# Fitting a nanobody to the helices of a HEAT repeat protein

A surface that mixes charged and oily side chains poses a chemical problem: a binder must cover the nonpolar patches without stripping water from charges it cannot pair. The site studied here, on a HEAT repeat domain-containing protein from Verrucomicrobiota, was such a surface, built from helices and rich in aspartate and glutamate. All structures and binding effects described here were computed predictions, not experimental findings.

Target sequence: MRISRQQKLWTAWGGCALLIAMLAIAYFSGHIQFMNPANALRSQAEPDRFDGLIYIANKGTEGRRWQYLVIQTLSNDPSPDIREMAVITLRELGKDAESMKCLRKCLATEKEAIVKEAIKDLLWQWQP

Starting nanobody (VHH) sequence: EVQLVESGGGLVQAGGSLRLSCVASGITIKSAILAWYRQPPGNERDWVATIISDREYYADSVKGRFTVSRDNAKNTLYLQMNSLEPEDTATYYCWDMRRNIWGQGTLVTVSS

Backbone model:
């Protein structure tokens, strides 16, 4: 079976366009670290979860669309470093009633001193 | 009063190396969460690396080329940058993430 020259060009042409588009997406993502934070925060690899929190924090108040993930991370992540980063991320999202509710609840159950102090400090900063 | 002062920026050719320093005063960096960010000309700030406890975290674009470290005796954060590329051209900032304090930045220019 022989592929015509036109089919080879057509296949290469379509493949090149797709590859160029994917390279452009990867290039701009590399400069902004564009990622899906939901996937990052579900990763078993701690560095991925840290990357997800940094991405969300860097969005500022626009990152509030992922607030529920940050709250879940503060409540459940096995790493105290990640839980502390979650508190820092909530700070960068801005004062919010749902975040304050979570911080008070998490403070009552948090066992790591560094994380407890981060929670207390943020609640202090956010009090009227 | 907490201050972070970056230094070590400059002009370097592609493929070269440079080490940035961030000297902290008013805090002890041993327990801090410290990060390097960079802002390329005309663009937004990009995360580069973070050090917390004994763990180091890197953006994918710098993994294997950059190393973050600290010297507790000198109260100084370092960024070792190897195999520099023109895309690494930026003003580099250190950030105390816990205290939300930024340095003033140091310019790195990588020529081809």
């Amino acid at each position: 079976m022989r592929i015509s020259r036109q089919q080879k060009l057509w296949t290469a042409w379509g493949g090149c366009a797709l590859l160029i588009a994917m390279l452009a997406i990867a290039y701009f993502s590399g400069h902004i670290q564009f990622m899906n934070p939901a996937n990052a925060l579900r990763s078993q690899a701690e560095p991925d979860r840290f990357d997800g929190l940094i991405y969300i924090a860097n969005k500022g108040t626009e990152g509030r669309r992922w607030q529920y993930l940050v709250i879940q991370t503060l409540s459940n992540d096995p790493s105290p470093d990640i839980r502390e980063m979650a508190v820092i991320t909530l700070r960068e999202l801005g004062k919010d009633a749902e975040s304050m509710k979570c911080l008070r609840k998490c403070l009552a159950t948090e066992k790591e001193a560094i994380v407890k102090e981060a929670i207390k400090d943020l609640l202090w900063q956010w009090q009227p | 009063e907490v201050q972070l002062v970056e230094s070590g920026g400059g002009l370097v050719q592609a493929g070269g190396s440079l080490r940035l320093s961030c000297v902290a005063s008013g805090i002890t960096i041993k327990s801090a969460i410290l990060a390097w960010y960079r802002q390329p000309p005309g663009n937004e700030r990009d995360w580069v690396a973070t050090i917390i406890s004994d763990r180091e975290y890197y953006a994918d674009s710098v993994k294997g080329r950059f190393t973050v470290s600290r010297d507790n005796a000198k109260n100084t954060l370092y960024l070792q940058m190897n195999s520099l590329e023109p895309e690494d051209t930026a003003t580099y900032y250190c950030w105390d993430m816990r205290r939300n304090i930024w340095g003033q930045g140091t310019l790195v220019t990588v020529s081809s």

Residues are numbered sequentially along each chain, not by an antibody scheme. The nanobody met the target through its three binding loops, CDR1, CDR2 and CDR3, and part of its framework. Each variant was made from the running best, which at first was the starting design.

## 1. I to V at position 33 and N to E at position 100

The prediction for this pair was a large loss of binding. Binder I33 in CDR1 had rested against target E84, and binder N100 in CDR3 against target R91. A glutamate near that arginine might have seemed attractive, but the variant could not be placed reliably on the target, so no contacts explained the loss or singled out either change.

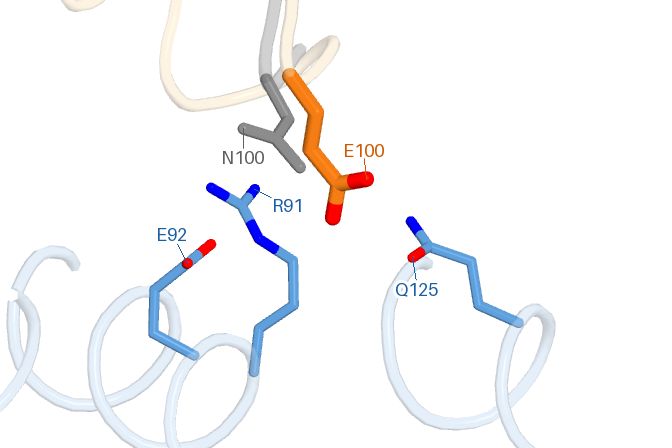
N to E at position 100, laid onto the earlier pose near target R91, E92 and Q125, with the old side chain gray, the new one orange and target residues blue. Dashes in these pictures mark polar contacts in a single prediction; some don't hold up in repeat predictions, and the text doesn't count them.

## 2. A to Y at position 59 and R to I at position 98

Predicted binding decreased sharply. Binder A59 in CDR2 had made no lasting contact, whereas R98 in CDR3 had formed a salt bridge, a pairing of opposite charges, with target E84. Isoleucine could not supply that charge, a plausible cause of the drop. However, the variant had no trustworthy pose, and the bulky new tyrosine may also have contributed.

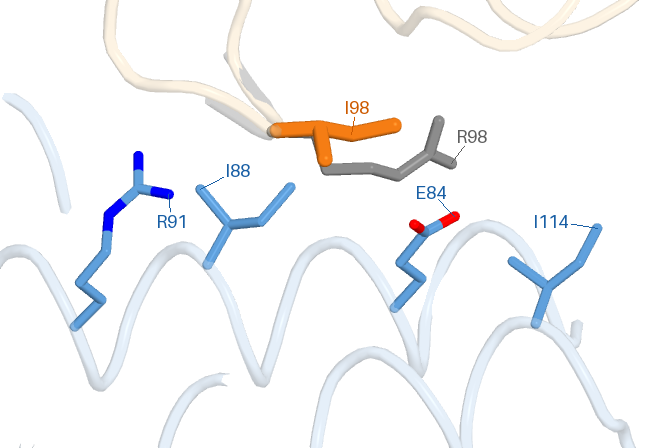
R to I at position 98, laid onto the earlier pose near target E84, I88, R91 and I114.

## 3. Y to M at position 57 and M to W at position 97

When these changes entered the running best, modelled binding was greatly weakened. Binder Y57 in CDR2 had lain against target P47 and F50. Binder M97 in CDR3 had touched target M85 and made a backbone hydrogen bond to target R91. Either losing a ring at 57 or adding a large one at 97 could have spoiled the fit, but the variant's placement was too uncertain to tell.

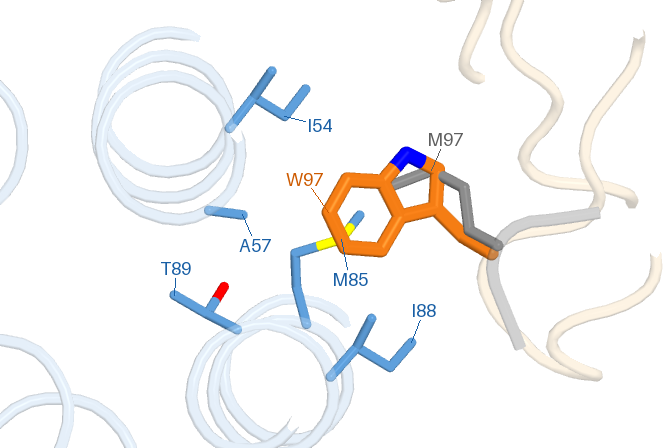
M to W at position 97, with target I54, A57, M85, I88 and T89.

## 4. S to T at position 53

This change was likely a wash for predicted binding. Serine and threonine at this CDR2 position both only grazed target D81, although binder R55 gained packing against target E46. Threonine kept a small, hydroxyl-bearing side chain, and its extra methyl group apparently mattered little. The starting design remained the running best.

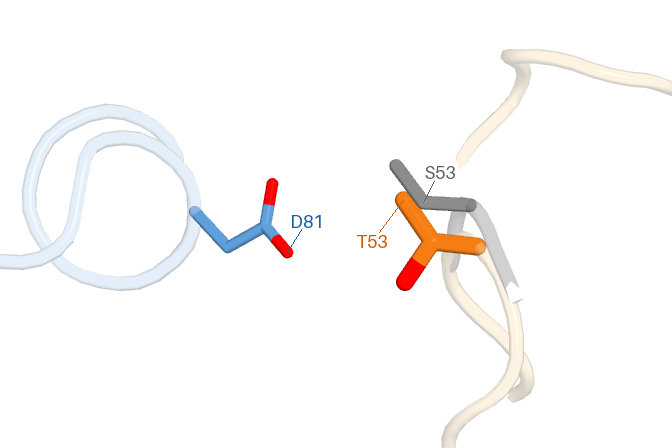
S to T at position 53, beside target D81.

## 5. D to R at position 54 and R to S at position 55

The computed verdict on these CDR2 changes was a large gain in binding. Binder R55 had formed salt bridges with target E46 and D81, while S55 instead hydrogen-bonded to D81. Neither residue at 54 held a steady contact. Elsewhere, binder I33, W47 and I52 gained packing against target I88, F50 and E84, respectively.

The smaller serine may have let the nanobody settle closer, and replacing an aspartate may have eased repulsion from the acidic surface. The two effects could not be separated, and both changes were carried forward.

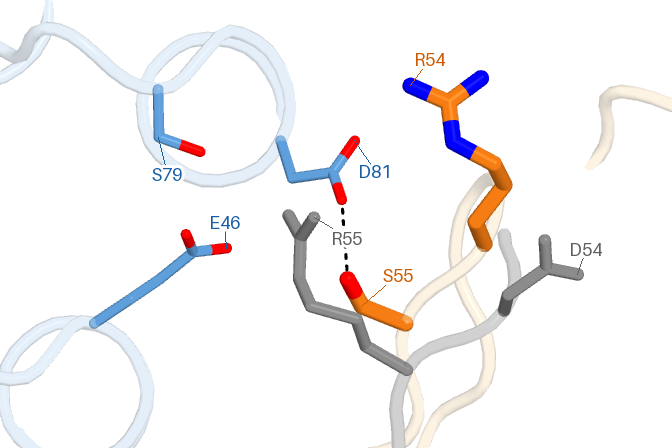
R to S at position 55 and D to R at position 54, with target E46, S79 and D81.

## 6. S to K at position 53

Expected binding fell steeply. In the new running best, binder S53 hydrogen-bonded to target D81, but lysine only brushed target D81 and I114. The nanobody shifted, losing the bond from its S55 to target D81 and some packing by its I33 and I52. Lysine's length probably did not suit this close approach, despite its complementary charge.

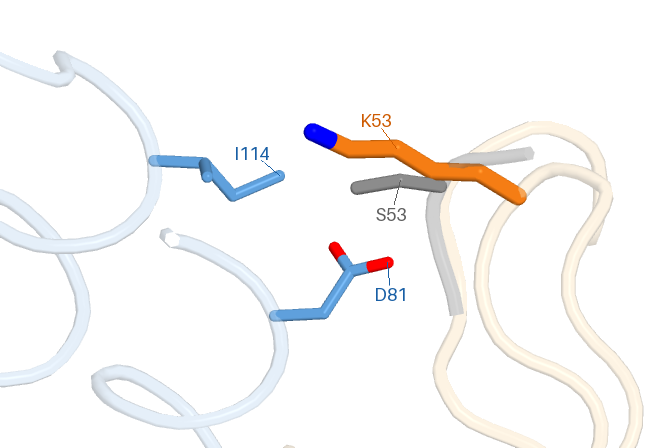
S to K at position 53, with target D81 and I114.

## 7. W to Y at position 95

Introducing tyrosine left predicted binding essentially unchanged. Binder W95 in CDR3 had leaned on target E92, whereas Y95 hydrogen-bonded to target R91. One interaction seemed to compensate for the other, and the running best kept its tryptophan.

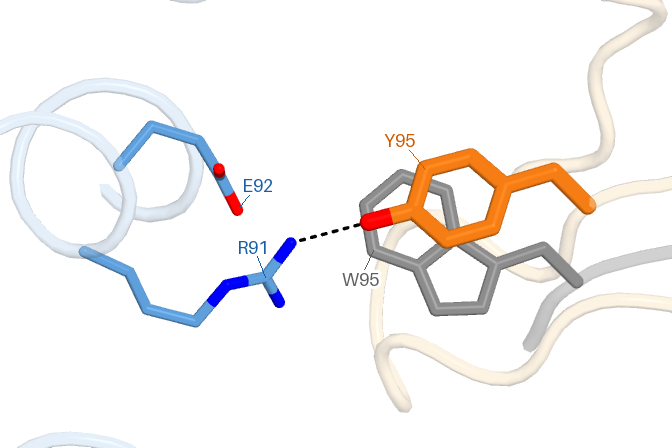
W to Y at position 95, with target R91 and E92.

## 8. I to R at position 52

This change was predicted to be a major setback. Binder I52 in CDR2 had packed against target D81 and E84. Arginine kept contact with D81 and added a salt bridge to it, but the pose moved. Binder I33 and W47 lost packing against target I88 and F50, and binder S53 lost its bond to D81. The new charge pair apparently could not pay for the disturbed fit.

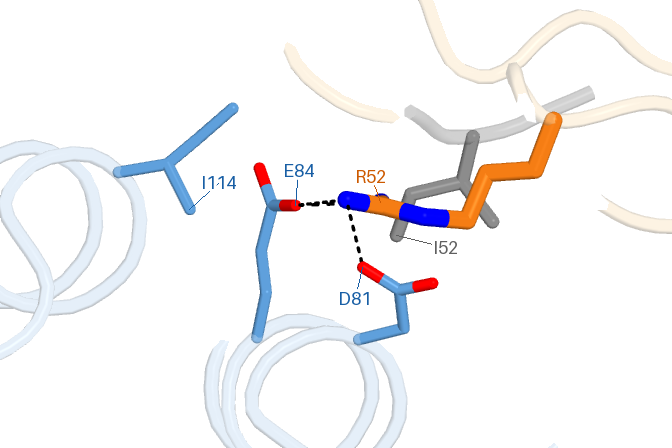
I to R at position 52, with target D81, E84 and I114.

## 9. I to M at position 52

The prediction for methionine was a gain in binding. Binder M52 retained packing against target D81 and E84 and also reached target F50, probably helped by its flexible, unbranched, nonpolar chain. Binder R54 now touched target P80 and formed a salt bridge with target E112. Target D81 gained a backbone hydrogen bond with binder S55 while losing its bond with S53. This variant became the running best.

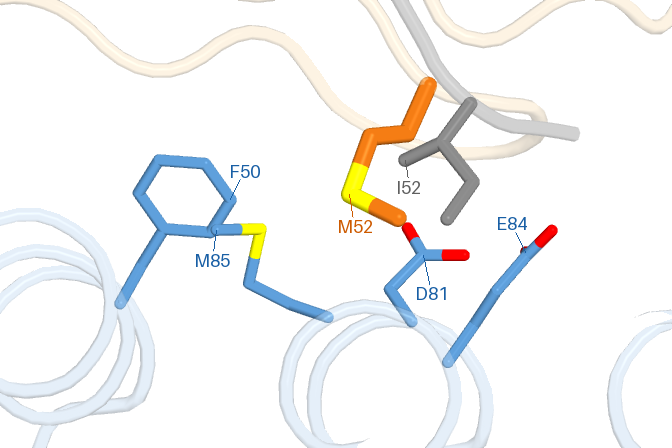
I to M at position 52, with target F50, D81, E84 and M85.

## 10. Y to H at position 58

Computed binding showed no real change. Binder Y58 in CDR2 had only skimmed target D51, and histidine made no consistent contact. There seemed to be little to lose at this peripheral position, and the change was not kept.

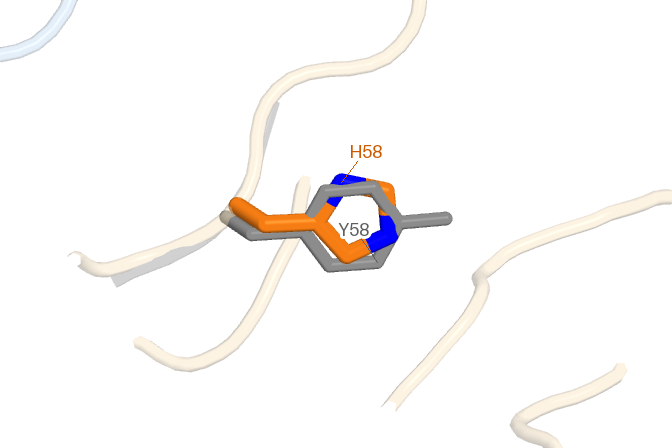
Y to H at position 58, with no target residue close enough to be drawn.

## 11. Y to I at position 57

With isoleucine in place, modelled binding was much weaker. Binder Y57 had packed against target E46, P47 and F50 and hydrogen-bonded to E46, while I57 reached only P47 and F50. Binder M52 also lost contact with target E84, and binder R54 lost its salt bridge to target E112. A short, branched side chain apparently could not cover the same surface as a flat ring.

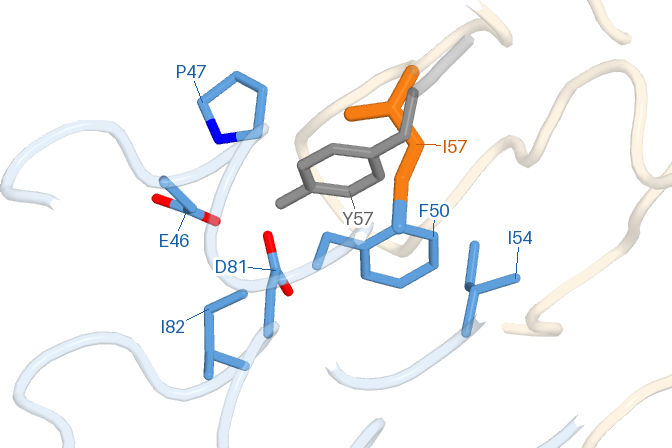
Y to I at position 57, with target E46, P47, F50 and D81.

## 12. Y to M at position 57

Methionine, this time on its own, was likely a setback for predicted binding. Like isoleucine, it kept target P47 and F50 but gave up E46. Binder M52 and R54 lost packing against target E84 and P80, respectively. The penalty was milder than for isoleucine, perhaps because a longer, flexible chain imitated the ring better.

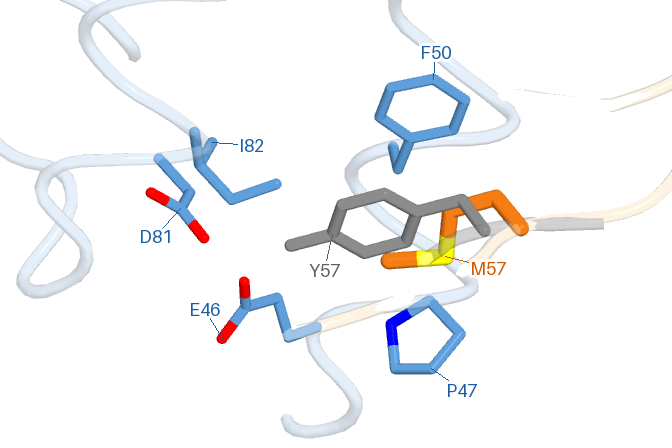
Y to M at position 57, with target E46, P47, F50, D81 and I82.

## 13. I to A at position 33

The computed result was a large gain in binding. Binder I33 had pressed against target E84 and I88, which alanine scarcely touched. Meanwhile, binder R98 gained packing against target E84, and binder S53 and Y57 gained hydrogen bonds to target D81, although S55 lost one.

A residue in contact can still be in the way, and trimming this one may have let its neighbours seat better. The alanine was carried forward in the running best.

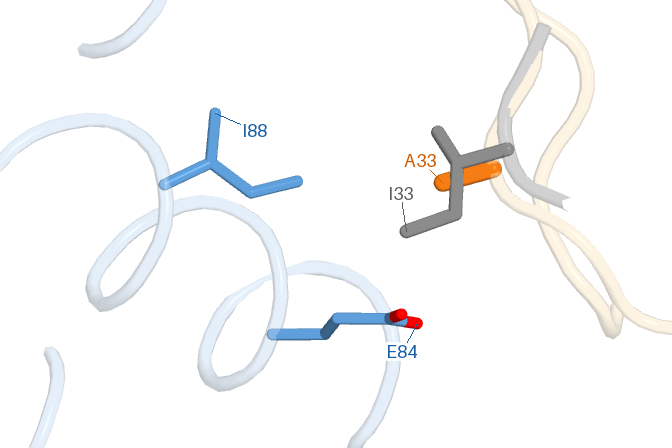
I to A at position 33, with target E84 and I88.

## 14. T to P at position 50

Predicted binding dropped greatly. Both threonine and proline at this CDR2 position touched target F50, and the losses appeared elsewhere. Binder Y37 and Y57 lost hydrogen bonds to target N58 and D81, and binder W47 came away from F50. Proline restricts the backbone and lacks an amide hydrogen, so it may have distorted the strand supporting this face of the nanobody.

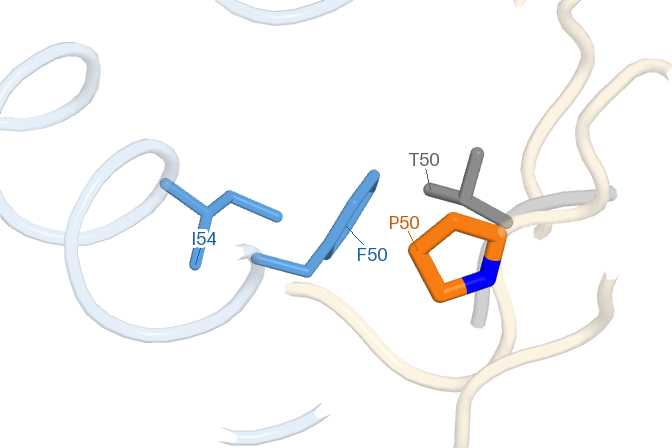
T to P at position 50, with target F50 and I54.

## 15. Y to F at position 57

Removing the tyrosine hydroxyl left expected binding about the same. Binder F57 still covered target E46, P47 and F50, but lost the hydrogen bonds to E46 and D81 and the packing against D81. Target D81 also exchanged a bond with binder S53 for one with S55. Set beside isoleucine and methionine, this suggested that the ring mattered more than the hydroxyl. Tyrosine stayed in the running best.

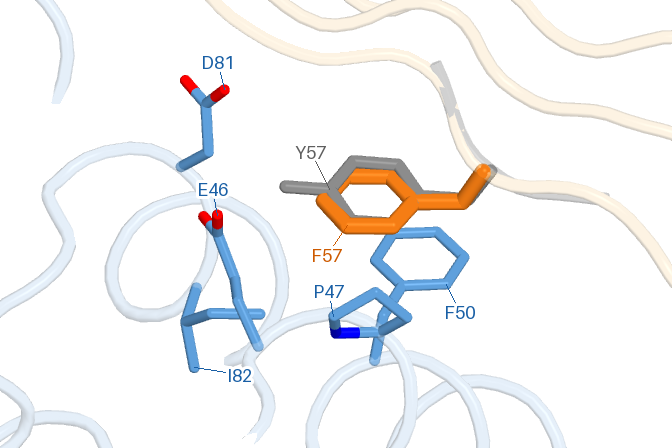
Y to F at position 57, with target E46, P47, F50, D81 and I82.

## 16. Y to W at position 57 and R to L at position 98

This pair was predicted to be a severe setback. Binder W57 kept the same packing partners as phenylalanine, though binder M52 lost target F50. Binder L98 retained packing against target I88 and A118 and the backbone bond to R91, but lost arginine's salt bridges to target E84 and D121 and its packing against E84 and E117. The missing charge was a reasonable suspect, but tryptophan's bulk could not be excluded.

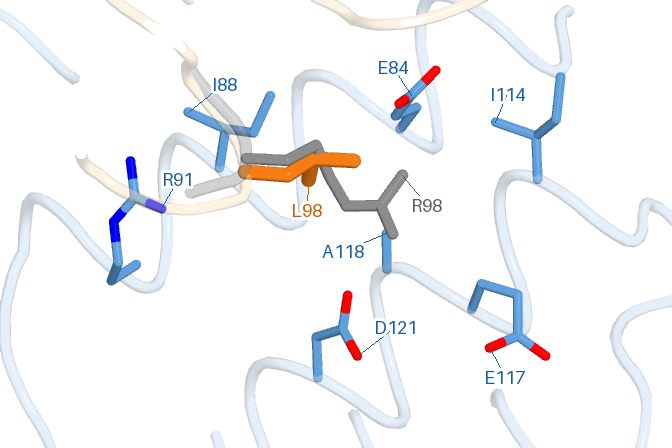
R to L at position 98, with target E84, I88, R91, E117, A118 and D121.

## 17. S to T at position 31

The prediction here was no appreciable change in binding. Binder S31 in CDR1 had made glancing contact with target I114, and threonine packed against it more fully. That small added contact apparently counted for little, and serine was retained.

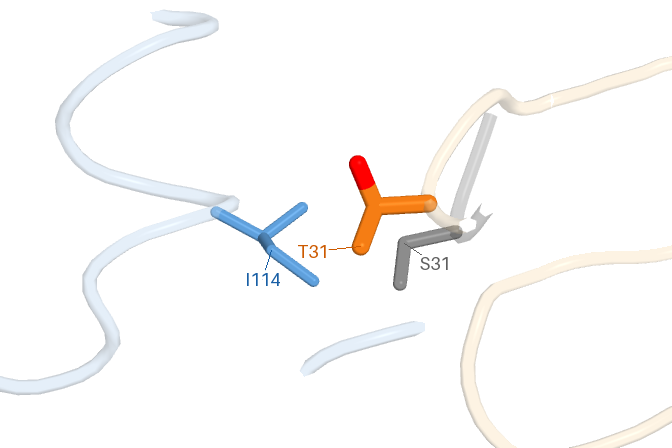
S to T at position 31, beside target I114.

## 18. M to R at position 52

Modelled binding decreased sharply. Binder M52 had nestled against target F50, D81, E84 and M85. Arginine packed only against D81, while forming a salt bridge with E84. Binder Y57 lost its bond to target D81, and binder R98 lost packing against E84. As in variant 8, a charge at this position seemed a poor substitute for nonpolar packing.

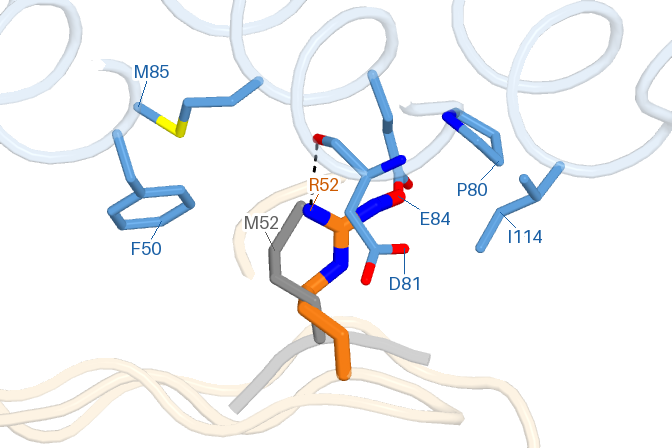
M to R at position 52, with target F50, D81, E84 and M85.

## The final design

The best design overall was variant 13, which carried I to A at position 33, I to M at position 52, D to R at position 54 and R to S at position 55. Its predicted binding was far better than that of the starting design, and its interface was modelled with confidence.

Final sequence: EVQLVESGGGLVQAGGSLRLSCVASGITIKSAALAWYRQPPGNERDWVATIMSRSEYYADSVKGRFTVSRDNAKNTLYLQMNSLEPEDTATYYCWDMRRNIWGQGTLVTVSS

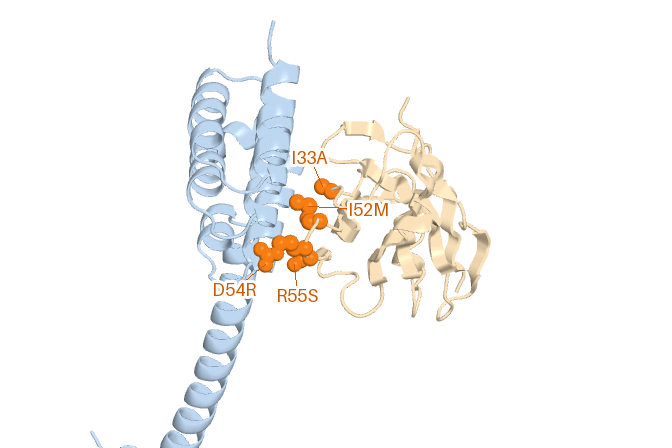
The whole final complex, with the target pale blue, the binder pale orange and the side chains that differ from the start shown as orange spheres.

## What this target wants from a binder

The predictions favored nonpolar cover for target F50, supplied by binder W47, T50, M52 and Y57. Methionine was the best residue tried at 52, and position 57 did best with an aromatic ring, either tyrosine or phenylalanine. Near target D81, they favored small hydrogen-bonding residues at binder 53 and 55, although S55 was tested only together with R54. At binder 33, a small alanine did much better than isoleucine.

In CDR3, binder M97 covered target M85 and I88, while R98 paired with target E84 and D121. Both appeared worth keeping, though neither was changed alone. Conservative changes at binder 31, 58 and 95 made little difference.

The predictions disfavored proline at binder 50, nonaromatic residues at 57, arginine at 52 and lysine at 53. Even on this acidic surface, adding a positive charge did not improve predicted binding when it disturbed the surrounding fit.